Side-chain swaps in a nanobody directed at YafQ

A lone cysteine sat on a helix of the target site, among charged and polar neighbours and near a strand bearing alternating aromatic residues and lysines. The target was YafQ, the mRNA-cleaving toxin of the bacterial YafQ-DinJ toxin-antitoxin module, and the binder was a 121-residue nanobody. All structures and binding outcomes described here came from computation, and none was measured.

Target sequence: MKVMQTPRFQRAAKKLKRSQKADLDNAIRCLIEEPDIGDVKVGDLAGIRVYKFKMTGQLTLLAYRYDDGELTLTLLMLGSHENFYRDLKR

Starting nanobody: QVQLQESGGGLVQAGGSLRLSCAASGRIFSIHEMGWYRQAPGKERELVATIFRSGFSTYADSVRGRFTIARDNAKNTVYLQMNSLNPEDTAVYYCNAFVLDKETRETFDYWGQGTQVTVSS

Predicted structure:
């Protein structure tokens, strides 16, 4: 499985504390094992999936794409529930 | 749809140990993660430890090295082993189950009633 990250995702991940990073790393591992676990989005967000997990006890959303033909997981955005979908659209 | 029952709290001397238990019932196959939180008087509830279905565990910095979270999947029970307790660990401890429904992708939090831990100096 090839894992790619967007600059937006990289910037968000860089700001995380060690304990938050550990939860993110576990969430990514879960996605690698089960890439279809995220909620499939439609419309303007077609092709995007959103995985919900706890980061140090806080509900956190991870937007991603999965290309099963190329076995590629692309991490798009990380954020809290508030304004997440608006920000994902830009 | 998930019920949680905590037990094992009580009064203990500083330096002592306690083991908390949280038994889950109901739609337990939907549980993605379980954890322990605590709330001291006048403070906000804080995360103590989590454990995933896979066994991956995380800890708050204040308890790392002293507390251990473990799961017995056969009994659907999560334990918190608390060693080297000090008075700052005094709080009501709450069990939490985080459910992710794979069909609907909805998430839910379920909470136990809480169990008191008091550490005397």
């Amino acid at each position: 499985m090839k894992v790619m990250q967007t600059p937006r995702f990289q910037r968000a991940a860089k700001k995380l504390k060690r304990s938050q990073k550990a939860d993110l790393d576990n969430a990514i591992r879960c996605l690698i094992e089960e890439p279809d676990i995220g909620d499939v989005k439609v419309g303007d967000l077609a092709g995007i999936r959103v995985y919900k997990f706890k980061m140090t006890g806080q509900l956190t959303l991870l937007a991603y794409r999965y290309d099963d033909g190329e076995l590629t997981l692309t991490l798009l955005m990380l954020g809290s529930h508030e304004n997440f979908y608006r920000d994902l659209k830009r | 749809q998930v019920q949680l029952q905590e037990s094992g709290g009580g009064l203990v001397q500083a330096g002592g140990s306690l083991r908390l238990s949280c038994a889950a019932s109901g739609r337990i196959f939907s549980i993605h993660e379980m954890g322990w939180y605590r709330q001291a008087p006048g403070k906000e509830r804080e995360l103590v430890a989590t454990i995933f279905r896979s066994g991956f565990s995380t800890y708050a910095d204040s308890v790392r090295g002293r507390f251990t979270i473990a799961r017995d999947n056969a009994k659907n029970t999560v334990y918190l082993q608390m060693n080297s307790l000090n008075p700052e660990d005094t709080a009501v401890y709450y069990c939490n189950a985080f459910v992710l429904d794979k069909e609907t992708r909805e998430t839910f939090d379920y909470w136990g009633q809480g169990t008191q831990v008091t550490v005397s100096s």

Positions were numbered sequentially along each chain, not by an antibody scheme. Every swap was made in the binder, on the running best, which changed only when a mutant surpassed it.

In this model, F to L at position 52 with T to S at position 107 appeared to leave the binder much worse at binding. Binder F52 in CDR2 had rested against target N26, and T107 in CDR3 against target K52. Both replacements were smaller, but the mutant could not be placed reliably, so the cause remained open.

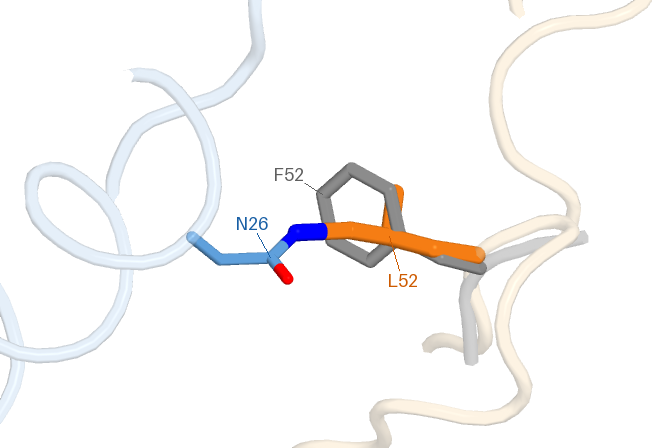
F to L at position 52 near target N26, with the old side chain gray, the new one orange and target residues blue. Throughout, dashed lines are the polar contacts of just the one model drawn; the text follows the consensus of the predictions, so the two can differ.

The mutant with S to N at position 54 and F to Y at position 98 was expected to bind more strongly than the running best. In CDR2, S54 had only grazed target R29, whereas N54 hydrogen-bonded to target N26. In CDR3, Y98 kept the old ring's contacts with target K54 and L59 and added a hydrogen bond to the target K52 backbone. Either new bond could have helped, and both swaps were carried forward.

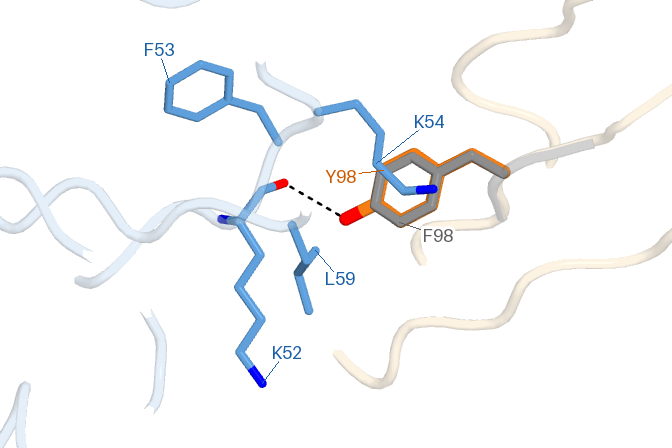
F to Y at position 98, with target K52, F53, K54 and L59.

The mutant with T to N at position 58 behaved in the model as a greatly improved binder. This CDR2 threonine had scarcely reached target D23. Asparagine lay against D23 and hydrogen-bonded to it and to the side chain and backbone of target S19, while binder R53 gained a salt bridge to target E34. An amide both donates and accepts hydrogen bonds, which probably suited this polar stretch of helix. The swap was kept.

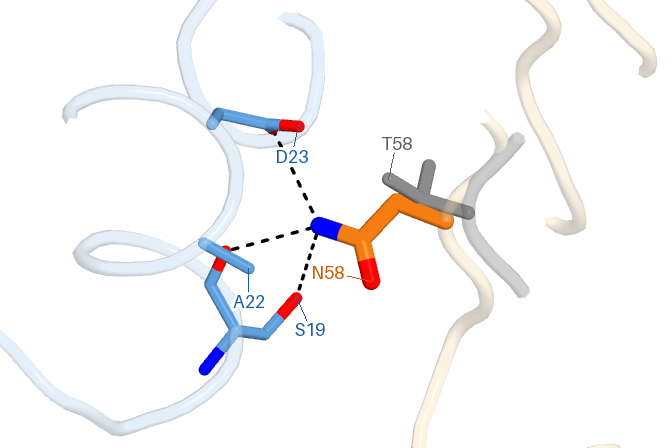
T to N at position 58, with target S19, A22 and D23.

For this binder, N to Y at position 58 with Y to S at position 59 was predicted to hinder binding severely. No dependable pose emerged. Binder Y59 had only brushed target S19, so losing the amide bonds of N58 was a plausible cause, though an untested one.

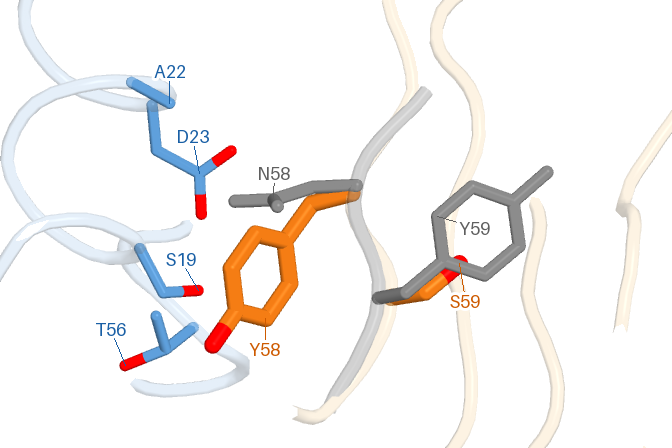
The swaps at positions 58 and 59 laid onto the earlier pose, with target S19, A22, D23 and T56.

F to L at position 56 with D to F at position 109 appeared to leave the modelled binder far weaker. The swaps removed a CDR2 ring lying against target A22, D23 and N26, and a CDR3 salt bridge to target K54. Without a trustworthy pose, their effects could not be separated.

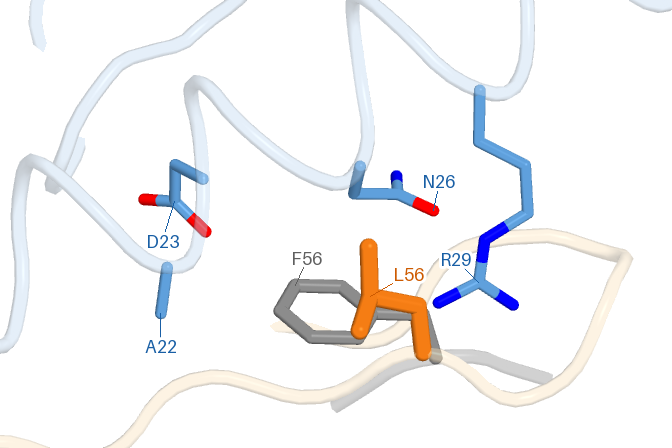
F to L at position 56 laid onto the earlier pose, with target A22, D23, N26 and R29.

The mutant with F to H at position 56 and N to G at position 58 was expected to bind much more weakly than the running best. Binder H56 stayed against target A22 and N26 and hydrogen-bonded to D23. Glycine, lacking a side chain, lost the bonds to target S19 and D23, and binder F52 lost contact with target C30. The histidine's bond apparently did not compensate.

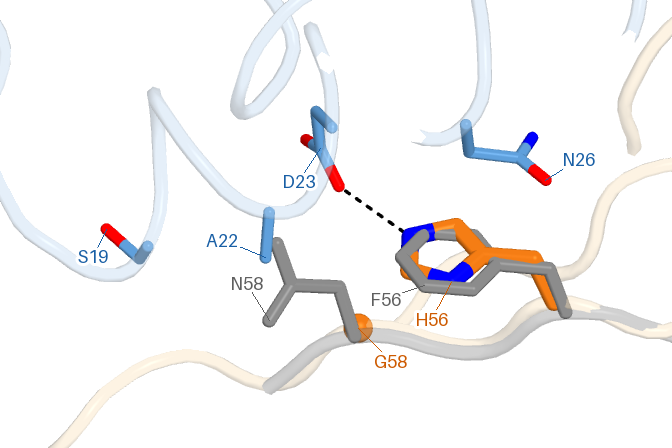
F to H at position 56 and N to G at position 58, with target S19, A22, D23 and N26.

The mutant with L to Y at position 100 and D to N at position 109 behaved computationally as a badly compromised binder. Its placement was uncertain. In CDR3, L100 had nestled against target I37 and Y51, where tyrosine may have been too bulky, and neutral asparagine could not retain the salt bridge to target K54.

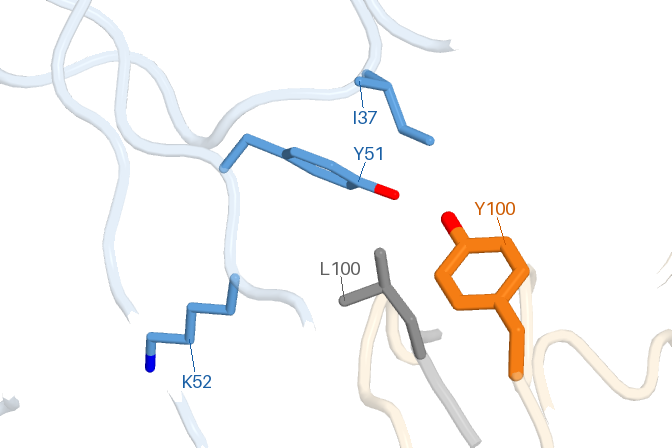
L to Y at position 100 laid onto the earlier pose, with target I37, Y51 and K52.

R to L at position 53 with N to D at position 58 hindered predicted binding severely. Leucine could not replace the arginine's salt bridge to target E34, and aspartate would have brought a negative charge toward target D23. Both explanations were tentative, as the model settled on no clear pose.

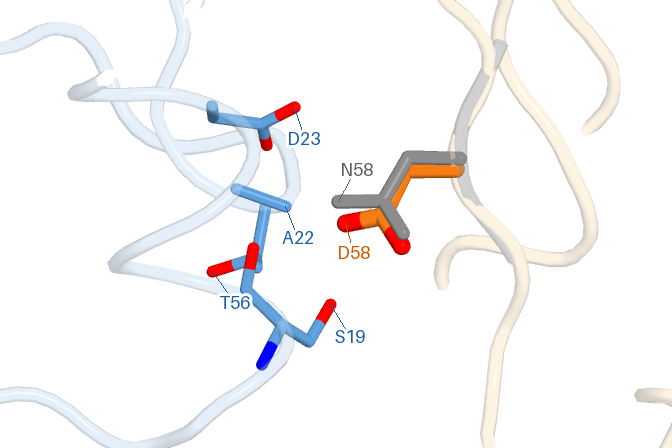
N to D at position 58 laid onto the earlier pose, with target S19, A22, D23 and T56.

In this model, Y to G at position 59 with Y to I at position 98 appeared to leave the binder worse at binding. G59 made no lasting contact. I98 touched target K52, F53 and K54 but lost L59 and, having no hydroxyl, the bond to the K52 backbone. Binder H32 and N54 also lost hydrogen bonds, which new contacts elsewhere seemingly did not offset.

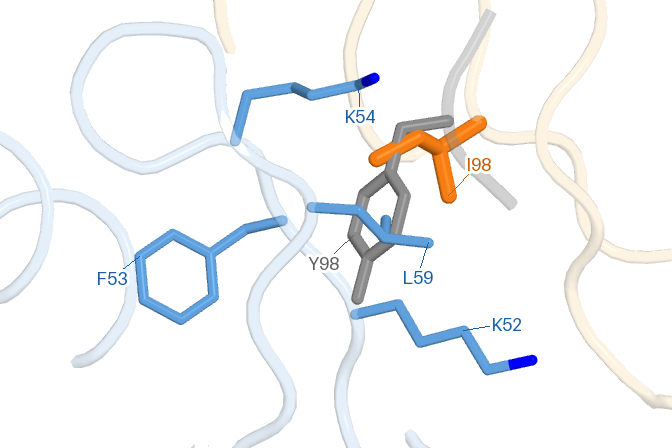
Y to I at position 98, with the old binder laid onto the new pose beside target K52, F53, K54 and L59.

The mutant with T to E at position 107 was expected to show far weaker binding than the running best. Yet glutamate kept the threonine's contact with target K52 and added a salt bridge to it, and binder K102 and R105 gained salt bridges too. Binder F52 lost target C30, and R105 lost a bond to the target D36 backbone, but the contacts did not explain so large a drop.

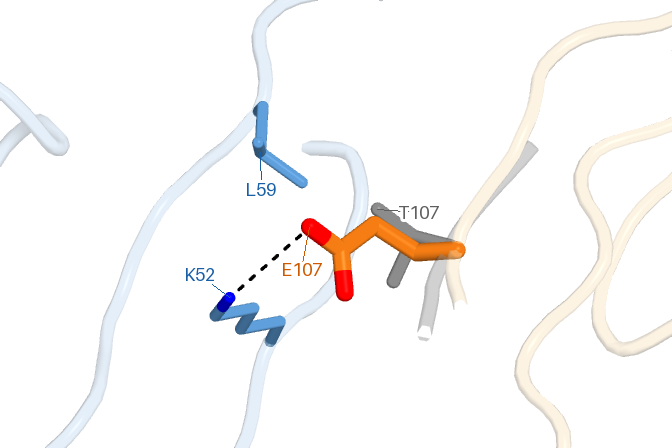
T to E at position 107, with target K52 and L59.

The mutant with R to E at position 53 and F to W at position 56 behaved in the prediction as a severely compromised binder. Reversing the charge removed the salt bridge to target E34. The larger W56 touched only target N26, giving up A22 and D23, and binder N54 lost its bond to N26. Charge mismatch, ring size or both may have been responsible.

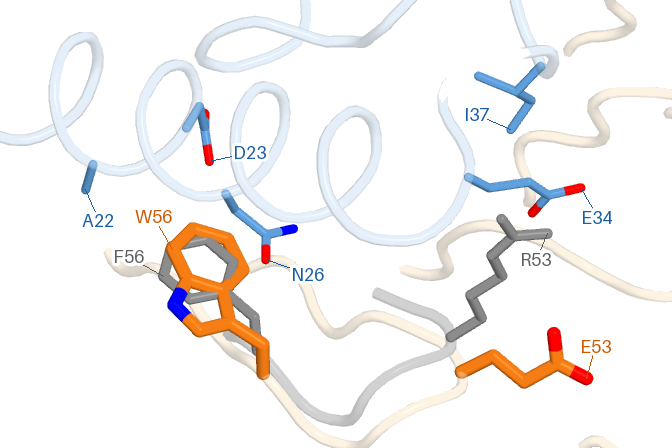
R to E at position 53 and F to W at position 56, with target A22, D23, N26, E34 and I37.

For this binder, E to Q at position 33 with N to G at position 54 was predicted to help binding. In CDR1, Q33 stayed against target K54 and added a bond to its backbone, which an amide can donate and a carboxylate cannot. G54 gave up the bond to target N26, so that bond was evidently dispensable. Binder F52 gained target A27 and F53, and binder F56 exchanged target A22 for R29, perhaps because glycine let the loop resettle. Both swaps were retained.

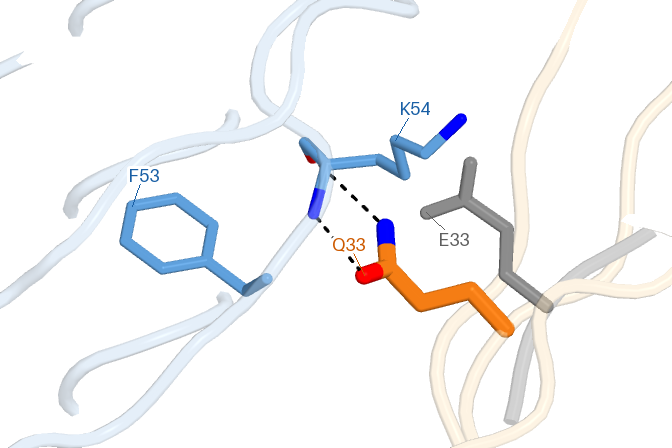
E to Q at position 33, with target F53 and K54.

F to V at position 56 appeared to leave the binder worse at binding in this model. The ring had spanned target N26, R29, C30 and E33, whereas valine reached only N26. This stretch of helix probably needed a broader side chain.

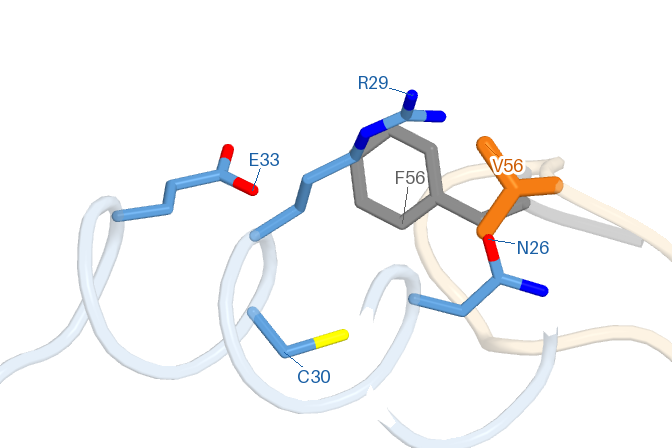
F to V at position 56, with target N26, R29, C30 and E33.

The mutant with F to Y at position 56 and R to H at position 105 was expected to bind more strongly than the running best. Y56 preserved the ring's contacts and added a hydrogen bond to target E33. In CDR3, H105 lost the arginine's salt bridge to target D39 but still lay against that residue, and its backbone bonded to target K52. The gain could not be assigned to either swap, and both went forward.

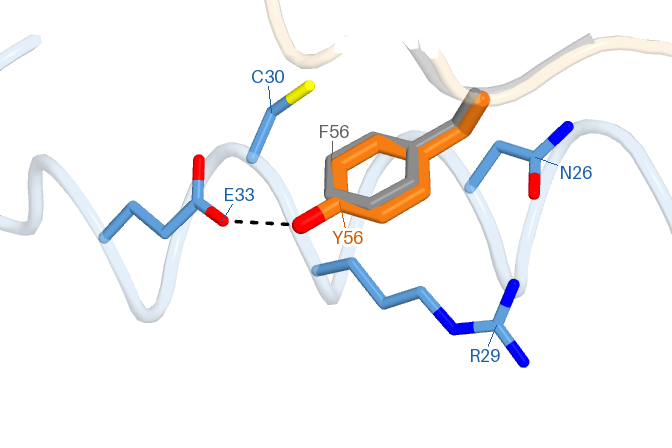
F to Y at position 56, with target N26, R29, C30 and E33.

The mutant with Y to L at position 59 and L to K at position 100 behaved in the model as a greatly compromised binder. L59 made no stable contact. K100 traded the leucine's nonpolar contacts with target I37 and Y51 for a bond to the I37 backbone and a salt bridge to target D39. Binder H32 lost target Y51, and Y98 lost its bond to the target K52 backbone, suggesting that lysine fitted poorly here.

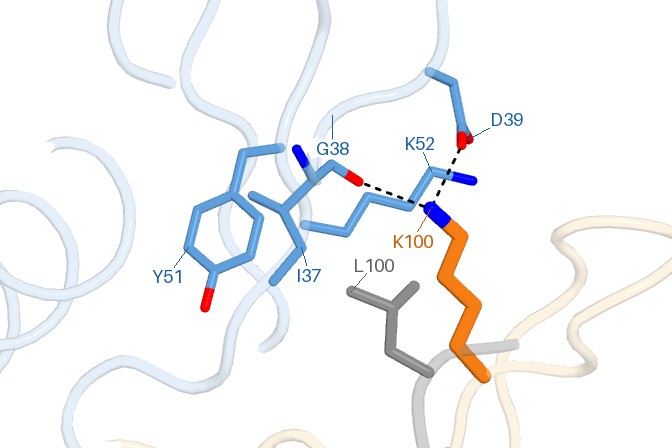
L to K at position 100, with target I37, G38, D39, Y51 and K52.

For this binder, F to S at position 52 hindered predicted binding. The ring had bridged target N26, A27 and C30 on the helix and target F53 on the strand, and serine held none of them. Binder Q33 also lost target K54, and T50 its bond to target D23, so the ring probably steadied its neighbours.

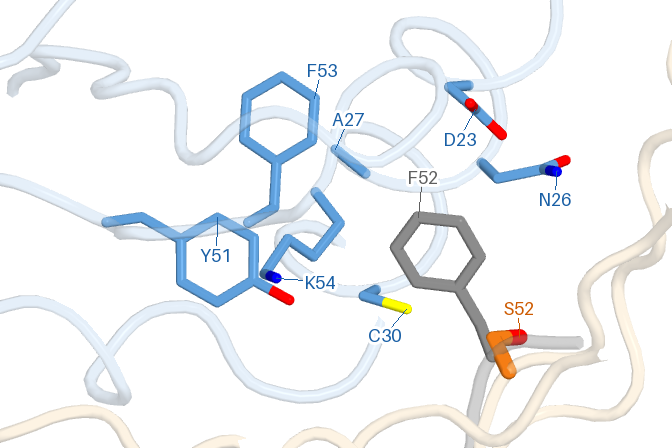
F to S at position 52, with target D23, N26, A27, C30, Y51, F53 and K54.

In this model, F to N at position 52 with N to D at position 58 appeared to leave the binder much worse at binding. N52 merely skimmed target N26, and D58 replaced the bonds to target S19 and D23 with a like charge near D23. Binder Q33 and T50 again lost hydrogen bonds. Repulsion probably compounded the loss of the ring.

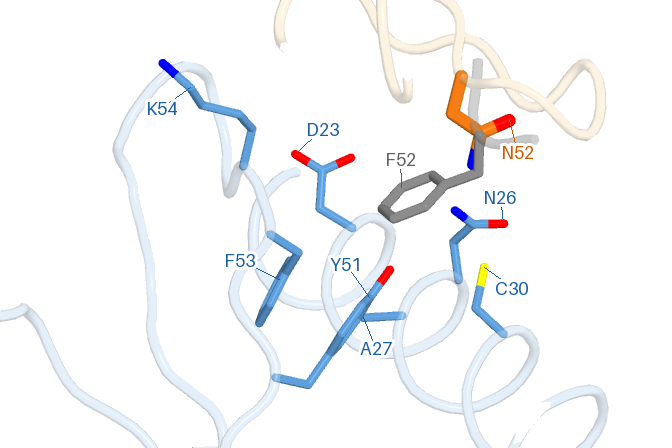
F to N at position 52, with target D23, N26, A27, C30, Y51, F53 and K54.

The overall best design carried Q33, G54, Y56, N58, Y98 and H105. It was predicted to bind far better than the start, with a confidently modelled interface, although binder R64 lay near the like charge of target R18.

Final nanobody: QVQLQESGGGLVQAGGSLRLSCAASGRIFSIHQMGWYRQAPGKERELVATIFRGGYSNYADSVRGRFTIARDNAKNTVYLQMNSLNPEDTAVYYCNAYVLDKETHETFDYWGQGTQVTVSS

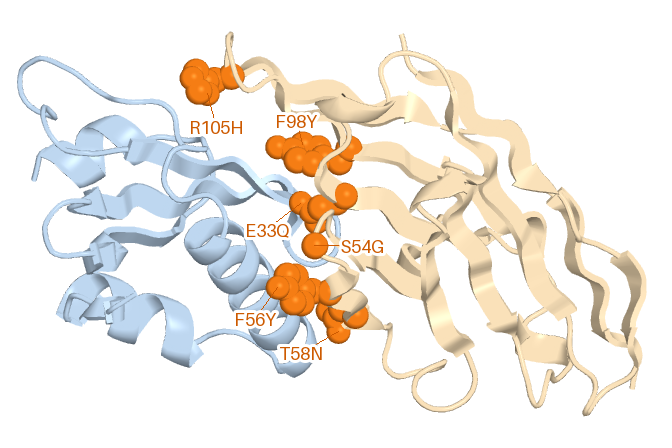
The final complex, with the target pale blue, the binder pale orange and side chains differing from the start as orange spheres.

Against this target, the predictions favored aromatic cover bordered by neutral hydrogen-bonding groups. Single swaps supported phenylalanine at binder position 52 between helix and strand, a ring at 56 along target N26 to E33, asparagine at 58 facing target S19 and D23, and threonine over glutamate at 107. Paired swaps pointed less firmly to tyrosine at 56 and 98, glutamine at 33 beside the target K54 backbone, leucine at 100 against target I37 and Y51, and aspartate at 109 opposite target K54. The predictions disfavored small side chains at 52 and 56, an acid facing target D23, and lysine at the nonpolar contact of position 100, and an added salt bridge was no assurance of improvement.